# Fitting a nanobody to a bacterial response regulator

A surface that mixes hydrocarbon with charge poses a chemical problem: a binder must cover the nonpolar groups without leaving the polar ones stripped of water and unpaired. The site studied here, on a response regulator from Bacillota, was such a surface, with leucines and isoleucines lying among aspartates and lysines. All structures and effects on binding came from a predictive model, not from experiments.

Target sequence: METQQGKVLICDDSLLVRKKLKDILTSIGCEVFEARNGKEAVEVYQTSRPDLVFMDIVMPDTDGLEALKNLKAFDDQANVIMLSSLGTSDKLIQALKYGAADFIQKPYTVEQITQIVAKIAK

Starting nanobody: QVQLVESGGGLVQAGGSLRLSCAASGSTFSSYHIGWYRQAPGKQRDFLAVIFLYGTQLYADSVKGRFTISRDNAKNTAYLQMNSLKVEDTAVYYCAAIRPSASGEAYWGQGTQVTVSS

Co-folded model of the target and the binder:
Amino acid sequence: METQQGKVLICDDSLLVRKKLKDILTSIGCEVFEARNGKEAVEVYQTSRPDLVFMDIVMPDTDGLEALKNLKAFDDQANVIMLSSLGTSDKLIQALKYGAADFIQKPYTVEQITQIVAKIAK
Amino acid sequence: QVQLVESGGGLVQAGGSLRLSCAASGSTFSSYHIGWYRQAPGKQRDFLAVIFLYGTQLYADSVKGRFTISRDNAKNTAYLQMNSLKVEDTAVYYCAAIRPSASGEAYWGQGTQVTVSS
Repeated sequence: METQQGKVLICDDSLLVRKKLKDILTSIGCEVFEARNGKEAVEVYQTSRPDLVFMDIVMPDTDGLEALKNLKAFDDQANVIMLSSLGTSDKLIQALKYGAADFIQKPYTVEQITQIVAKIAK
Repeated sequence: QVQLVESGGGLVQAGGSLRLSCAASGSTFSSYHIGWYRQAPGKQRDFLAVIFLYGTQLYADSVKGRFTISRDNAKNTAYLQMNSLKVEDTAVYYCAAIRPSASGEAYWGQGTQVTVSS
């Protein structure tokens, strides 16, 4: 596999959601790692050291914003983009406060994901 | 340590427009969120807008629809386009470079005066 874009971790509790995003990332040349919750995300982050993390805000067993805090406590340079069906100002303020790199409201497009990955290569 | 210099302020009539610039030097501009704030005489510094590393924008309710934040990482510059200006927009405008970190460390420019006359 030709990897021109780097390593990406996806954290979401839904297999279908992860598969959709994984298919996009794989198609543009990324190596993809997965986590089902915030605790697993920290563990996988420590071993895979991804260049980018996509983190769902709402997961049944874990608050994604809490997971963001934990990742930043481990590696304050972690590059985490939050995903949410809800793009309220409160969530954007919290994401900013906890050190997220950016925030994407679902549904996202293939073009949005491709552009983000291209910016990380820079 | 990033250094920021605001420009583009001045005197404008109510209903007019101004474009502020925030030029960065000394550090990697693309590694920071960029925010715009303002401070009127005798008041606290108010949040206006922020643009995240990859472009998501967040605005204070008081300026939604009138102000637009943008950034050009190739030029190490951020902008605040201000339309439909009102006398109450008179203030010193500051840009800030904000680390995407748990501490939220921020670096500030020295400000540019905007005066809106009736």

Residues are numbered sequentially along each chain, without an antibody numbering scheme. Every mutation was in the binder, and each variant was built on and compared with the best design so far, the current lead.

## The binding loops and the strand at target Asp102

The first variant combined Tyr54Thr in CDR2 with Ser101Ile in CDR3. Tyr54 had packed against target Ile81, Asp102 and Lys119 and hydrogen-bonded to Asn79, while Ser101 only grazed the target. Predicted binding showed a loss relative to the current lead. The pose shifted, and Thr54 retained only a hydrogen bond to target Asp102. Lost ring packing was a plausible cause, but Ile101 may have contributed.

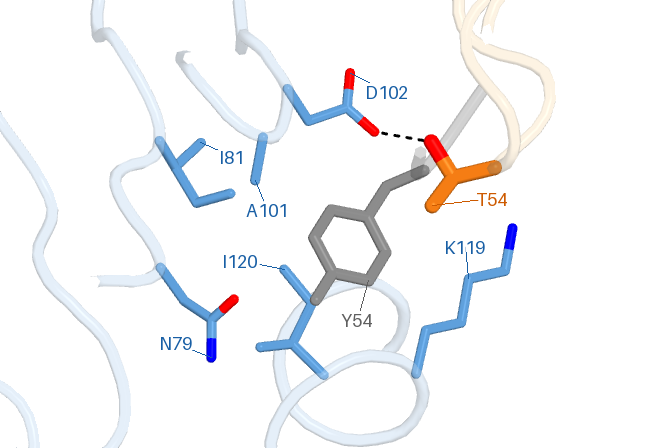
Tyr54Thr near target Ile81, Asp102 and Lys119, with the old side chain gray, the new one orange and target residues blue. Here and below, any dashes link polar atoms that lie close in one sampled model; the text goes by what most predictions agree on, which may be fewer bonds.

His33Val in CDR1 was paired with Phe52Tyr in CDR2. His33 had touched target Leu96 and Ala101 and hydrogen-bonded to the Ala100 backbone; Phe52 lay against target Leu96 and Asp102. The computed verdict was much worse binding. Val33 kept only the contact with target Leu96, while Tyr52 added Phe103. Valine cannot replace histidine's hydrogen bond, although the added tyrosine hydroxyl could also have been costly.

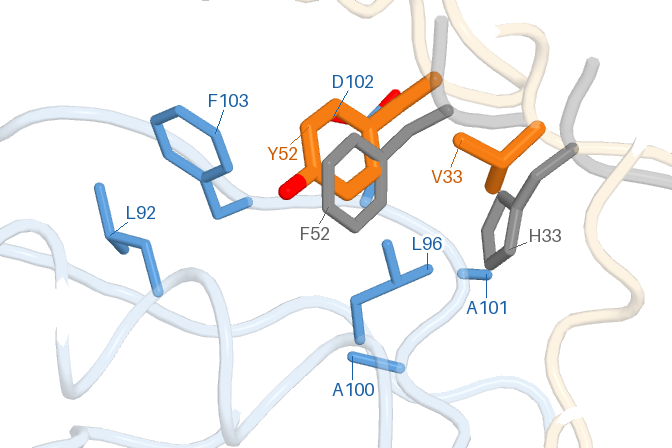
Phe52Tyr and His33Val beside target Leu96, Ala100, Ala101, Asp102 and Phe103.

## CDR2 and the flanking helices

Leu58Glu replaced a side chain resting on the target's helical Ser89 and Leu92. The predicted change in binding was a decrease. Glu58 touched the same residues, so the penalty probably came from placing a carboxylate, which favors water, against a leucine.

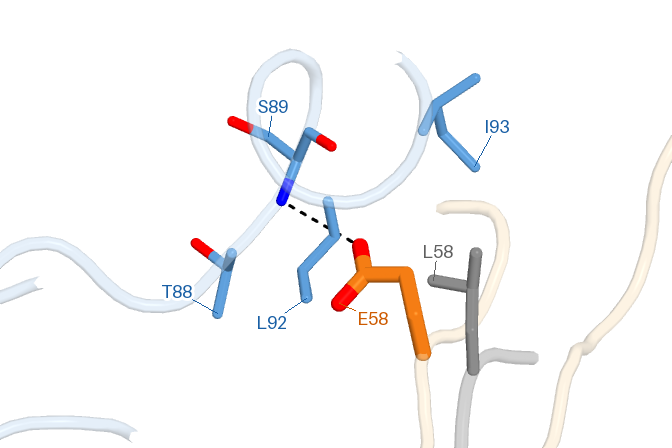
Leu58Glu beside target Ser89, Leu92 and Ile93.

Tyr54Phe removed the hydroxyl from the ring that contacted target Asn79, Ile81, Asp102 and Lys119. The modelled hold on the target stayed about as it was, and tyrosine remained. Phe54 lost the hydrogen bonds to target Asn79 and Lys119 but reached Ile116 and Ile120, suggesting that nonpolar packing could compensate.

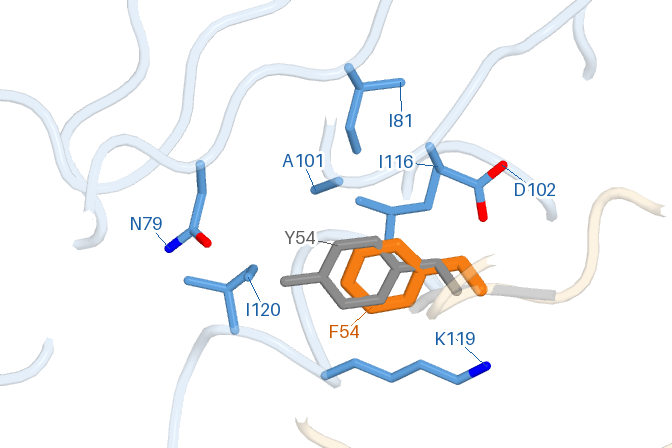
Tyr54Phe among target Asn79, Ile81, Asp102, Ile116, Lys119 and Ile120.

Leu58Gly deleted the side chain that met target Ser89 and Leu92. According to the model, this likely enhanced binding, and the variant became the current lead. Gly58 scarcely reached the target, but the binder's framework Phe47 now met target Ile93, and binder Phe52 and Thr56 met target Phe103. Some contacts of binder Leu53 and Tyr54 were lost. Removing bulk may have let the surfaces settle together more favorably.

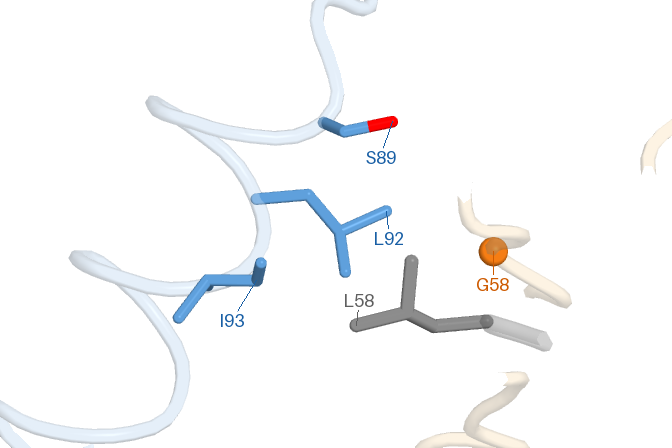
Leu58Gly beside target Ser89, Leu92 and Ile93.

## CDR3 near target Asp76, and the CDR2 edge

Ser101Thr added a methyl group to a residue that only brushed target Lys72, Asp76 and Lys97 to Gly99. The model estimated essentially no change in binding, and the mutation was set aside. Thr101 packed against target Asp76, and binder Ser103 formed hydrogen bonds to it. These bonds may merely have replaced equivalent ones to water.

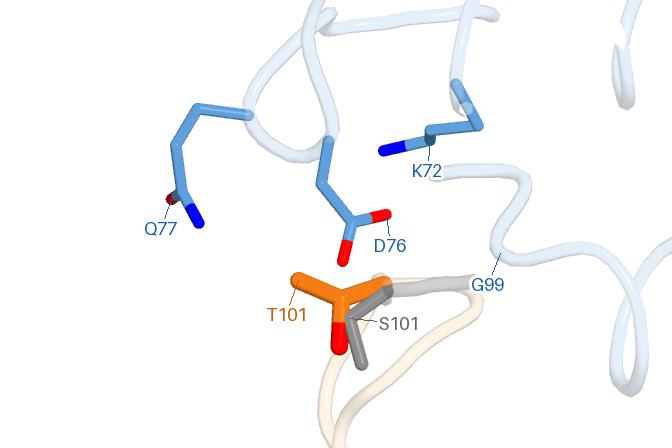
Ser101Thr near target Lys72, Asp76, Gln77 and Gly99.

Leu53Phe enlarged a CDR2 residue that by now made only glancing contact with target Ala101. Predicted binding fell below that of the current lead. Phe53 packed against target Lys119, and the contacts offered no clear explanation for the loss.

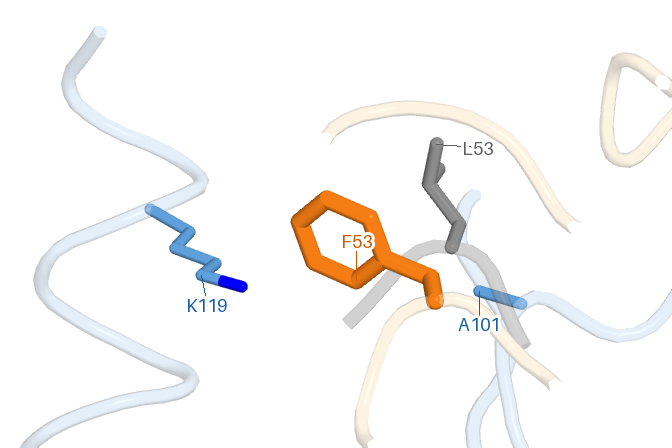
Leu53Phe near target Ala101 and Lys119.

Gly58Phe and Ser101Thr were then combined, at positions that had lightly touched target Leu92 and the region around Asp76, respectively. The model's verdict was worsened binding. Phe58 met target Ser89 and Leu92, and Thr101 again met Asp76. However, binder Tyr59 and Asp61 lost hydrogen bonds to target Ser89, and binder Val50 left target Leu96. Because Ser101Thr alone had been neutral, the ring was the likelier cause.

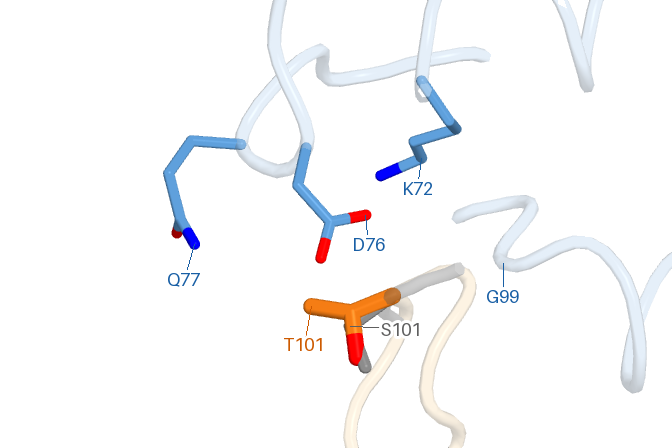
Ser101Thr, in the variant also carrying Gly58Phe, near target Lys72, Asp76 and Gly99.

Gly58Phe alone placed the same ring where glycine had skimmed target Leu92. The computed result was a decrease in binding. Phe58 covered target Ser89, Leu92 and Ile93, but binder Phe47 lost target Ile93 and binder Thr56 lost target Phe103. A bulky side chain here apparently gained contacts at its neighbors' expense.

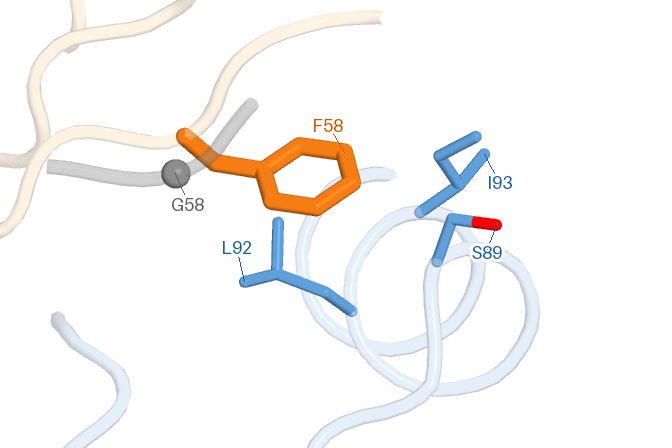
Gly58Phe against target Ser89, Leu92 and Ile93.

Ser101Gly removed the small side chain lying loosely near target Lys72 and Asp76. The predicted hold became looser. Gly101 made backbone hydrogen bonds to target Lys72 and Ala100, while binder His33 switched its hydrogen bond from target Ala100 to Ala101. Glycine's flexibility may have allowed a less favorable arrangement of the loops.

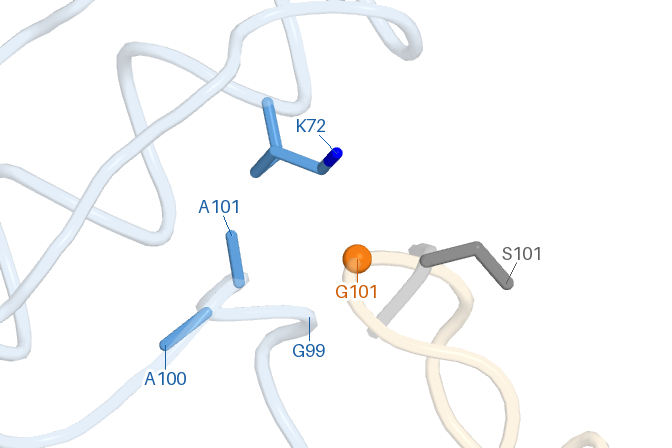
Ser101Gly near target Lys72, Gly99, Ala100 and Ala101, with the old binder overlaid on the new pose.

Thr56Ser was combined with Ser101Thr. Thr56, in CDR2, had hydrogen-bonded to target Asp102 and the Phe103 backbone and packed against Phe103; Ser101 had little contact. The model indicated that the pair likely enhanced binding, and both mutations entered the current lead. Ser56 kept only the bond to target Asp102, while binder Thr101 and Ser103 engaged target Asp76 as in the Ser101Thr variant. That variant's neutrality pointed to Thr56Ser or to the combination, though the contacts did not explain the gain.

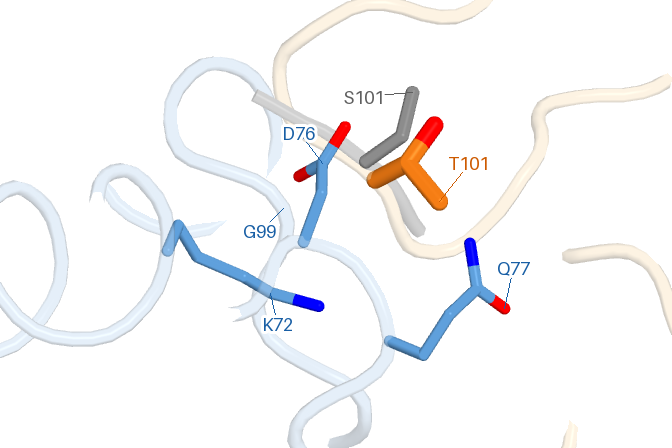
Ser101Thr, in the variant also carrying Thr56Ser, near target Lys72, Asp76 and Gln77.

## The aromatic residues of CDR2

Phe52Asn was made together with Ala102Ser in CDR3. Phe52 had lain against target Leu92, Asp102 and Phe103, and the Ala102 backbone had hydrogen-bonded to target Asp76. The model estimated sharply diminished binding and could not place the binder reliably. Exchanging a central ring for a small amide was the more drastic change, but neither mutation was examined alone.

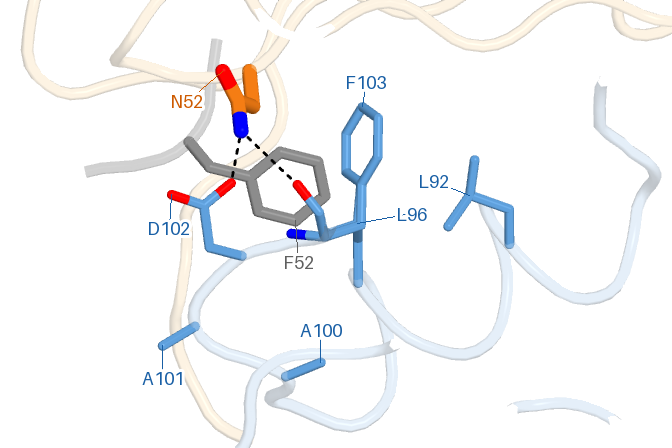
Phe52Asn near target Leu92, Leu96, Asp102 and Phe103.

Tyr54Leu replaced the ring then lying among target Ile81, Ala101, Asp102, Ile116, Lys119 and Ile120. Predicted binding was on a par with the current lead, which kept tyrosine. Leu54 lost target Ile81 and Ile116 but held the rest, and binder Ser103 lost its bonds to target Asp76. A sizeable nonpolar side chain seemed sufficient here, aromatic or not.

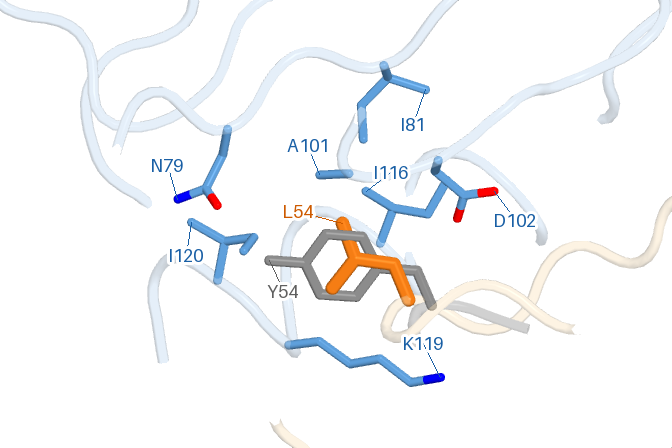
Tyr54Leu among target Ile81, Ala101, Asp102, Lys119 and Ile120.

## Around the helix bearing target Leu92, Leu96 and Lys97

Ser103Gly altered a CDR3 residue whose side chain and backbone both hydrogen-bonded to target Asp76. The computed verdict was improved binding, and this variant became the current lead. Binder Gly103 and Gly104 now made backbone hydrogen bonds with the backbone of target Lys97. Binder Phe52 regained target Leu96, although binder Val50 lost target Leu92. Glycine permits backbone angles that serine disfavors, which may have let the loop reach the end of the helix.

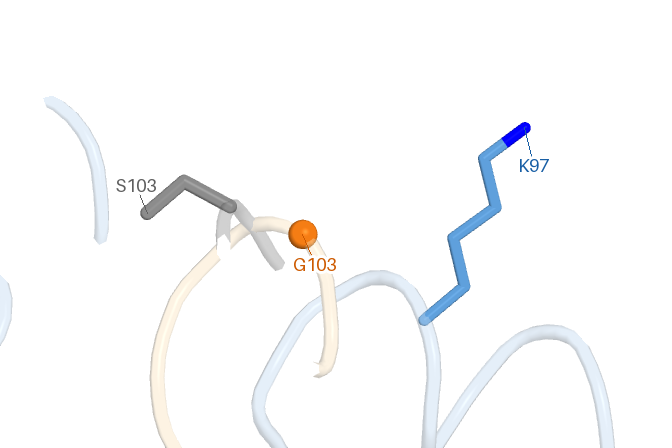
Ser103Gly beside target Lys97, with the old binder overlaid on the new pose.

Gly58Glu put a charged side chain where glycine had just brushed target Leu92. The model predicted a decrease in binding. Glu58 packed against target Leu92, Phe103 and Gln105 and hydrogen-bonded to Gln105, but binder Phe47 lost target Ile93. As with phenylalanine, crowding was a likely cause, perhaps compounded by partly burying a charge.

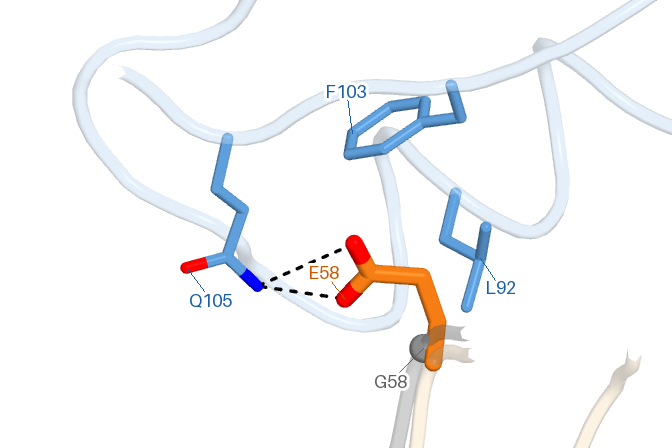
Gly58Glu near target Leu92, Phe103 and Gln105.

His33Trp and Gly104His enlarged two residues together. His33 had contacted target Leu96, Ala100 and Ala101, and Gly104 had bonded to the target's Lys97 backbone. The predicted hold was far looser, and no dependable pose emerged. Tryptophan may have overfilled its space, or histidine may have disfavored the CDR3 conformation; the variant could not distinguish these.

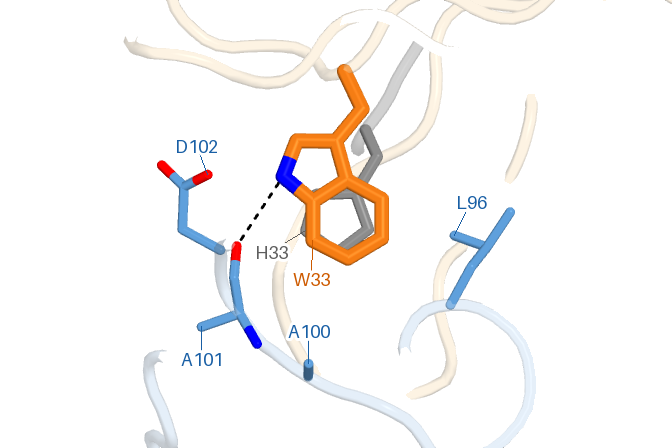
His33Trp near target Leu96, Ala100, Ala101 and Asp102.

## CDR3 near target Lys72

Thr101Asn changed the side chain that packed against target Asp76. By the model's account, it likely diminished binding greatly. Asn101 hydrogen-bonded to target Lys72 instead. The longer amide may have fitted poorly, but this exchange of contacts did not account for so large an effect.

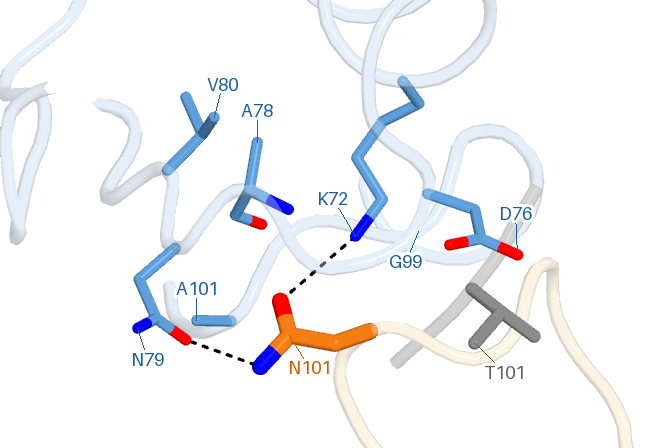
Thr101Asn among target Lys72, Asp76, Asn79 and Gly99.

Ile98Ser was paired with Pro100Gly. Ile98 had packed against target Leu96, and the Pro100 backbone had hydrogen-bonded to target Lys72. The model estimated a large drop in binding. Gly100 kept that bond, but Ser98 hardly reached target Leu96, and binder Gly104 lost its bond to target Lys97. Reduced nonpolar cover and the loss of proline's rigidity could each have contributed.

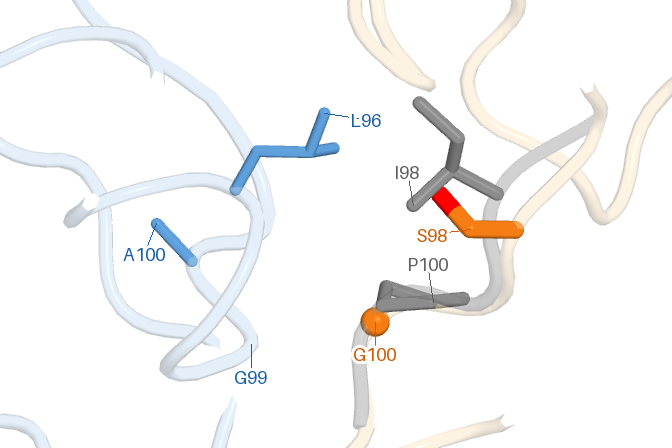
Pro100Gly and Ile98Ser near target Leu96, Gly99 and Ala100.

## What the target asks of a binder

The best design carried Thr56Ser, Leu58Gly, Ser101Thr and Ser103Gly. It was predicted to bind far better than the starting nanobody, with a confidently modelled interface.

Final nanobody: QVQLVESGGGLVQAGGSLRLSCAASGSTFSSYHIGWYRQAPGKQRDFLAVIFLYGSQGYADSVKGRFTISRDNAKNTAYLQMNSLKVEDTAVYYCAAIRPTAGGEAYWGQGTQVTVSS

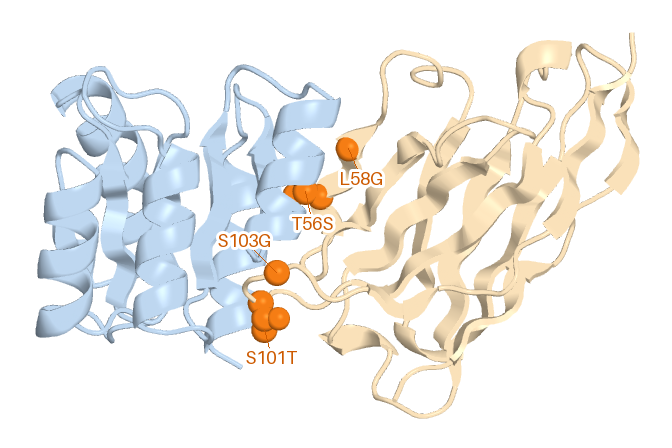
The final complex, with the target pale blue, the binder pale orange and side chains that differ from the start as orange spheres.

The predictions favored nonpolar cover for target Leu92, Ile93, Leu96 and Phe103, supplied by binder Phe47, Val50, Phe52 and Ile98. Beside this patch, binder His33 hydrogen-bonded to the target's Ala100 backbone. Every variant that altered binder position 33, 52 or 98 fared much worse, though always with a second mutation present. Binder position 54, facing target Lys119 and Ile120, accepted tyrosine, phenylalanine or leucine about equally.

Elsewhere the predictions favored small residues in the binder: glycine at 58 to leave room for its neighbors, serine at 56 to bond with target Asp102, serine or threonine at 101, and glycine at 103. Together with Pro100 and Gly104, these last two accompanied a CDR3 that met target Lys72, Asp76 and Lys97 mainly through its backbone. The model disfavored bulk or a carboxylate at binder position 58, phenylalanine at 53, and glycine or asparagine at 101, even where those residues made new contacts.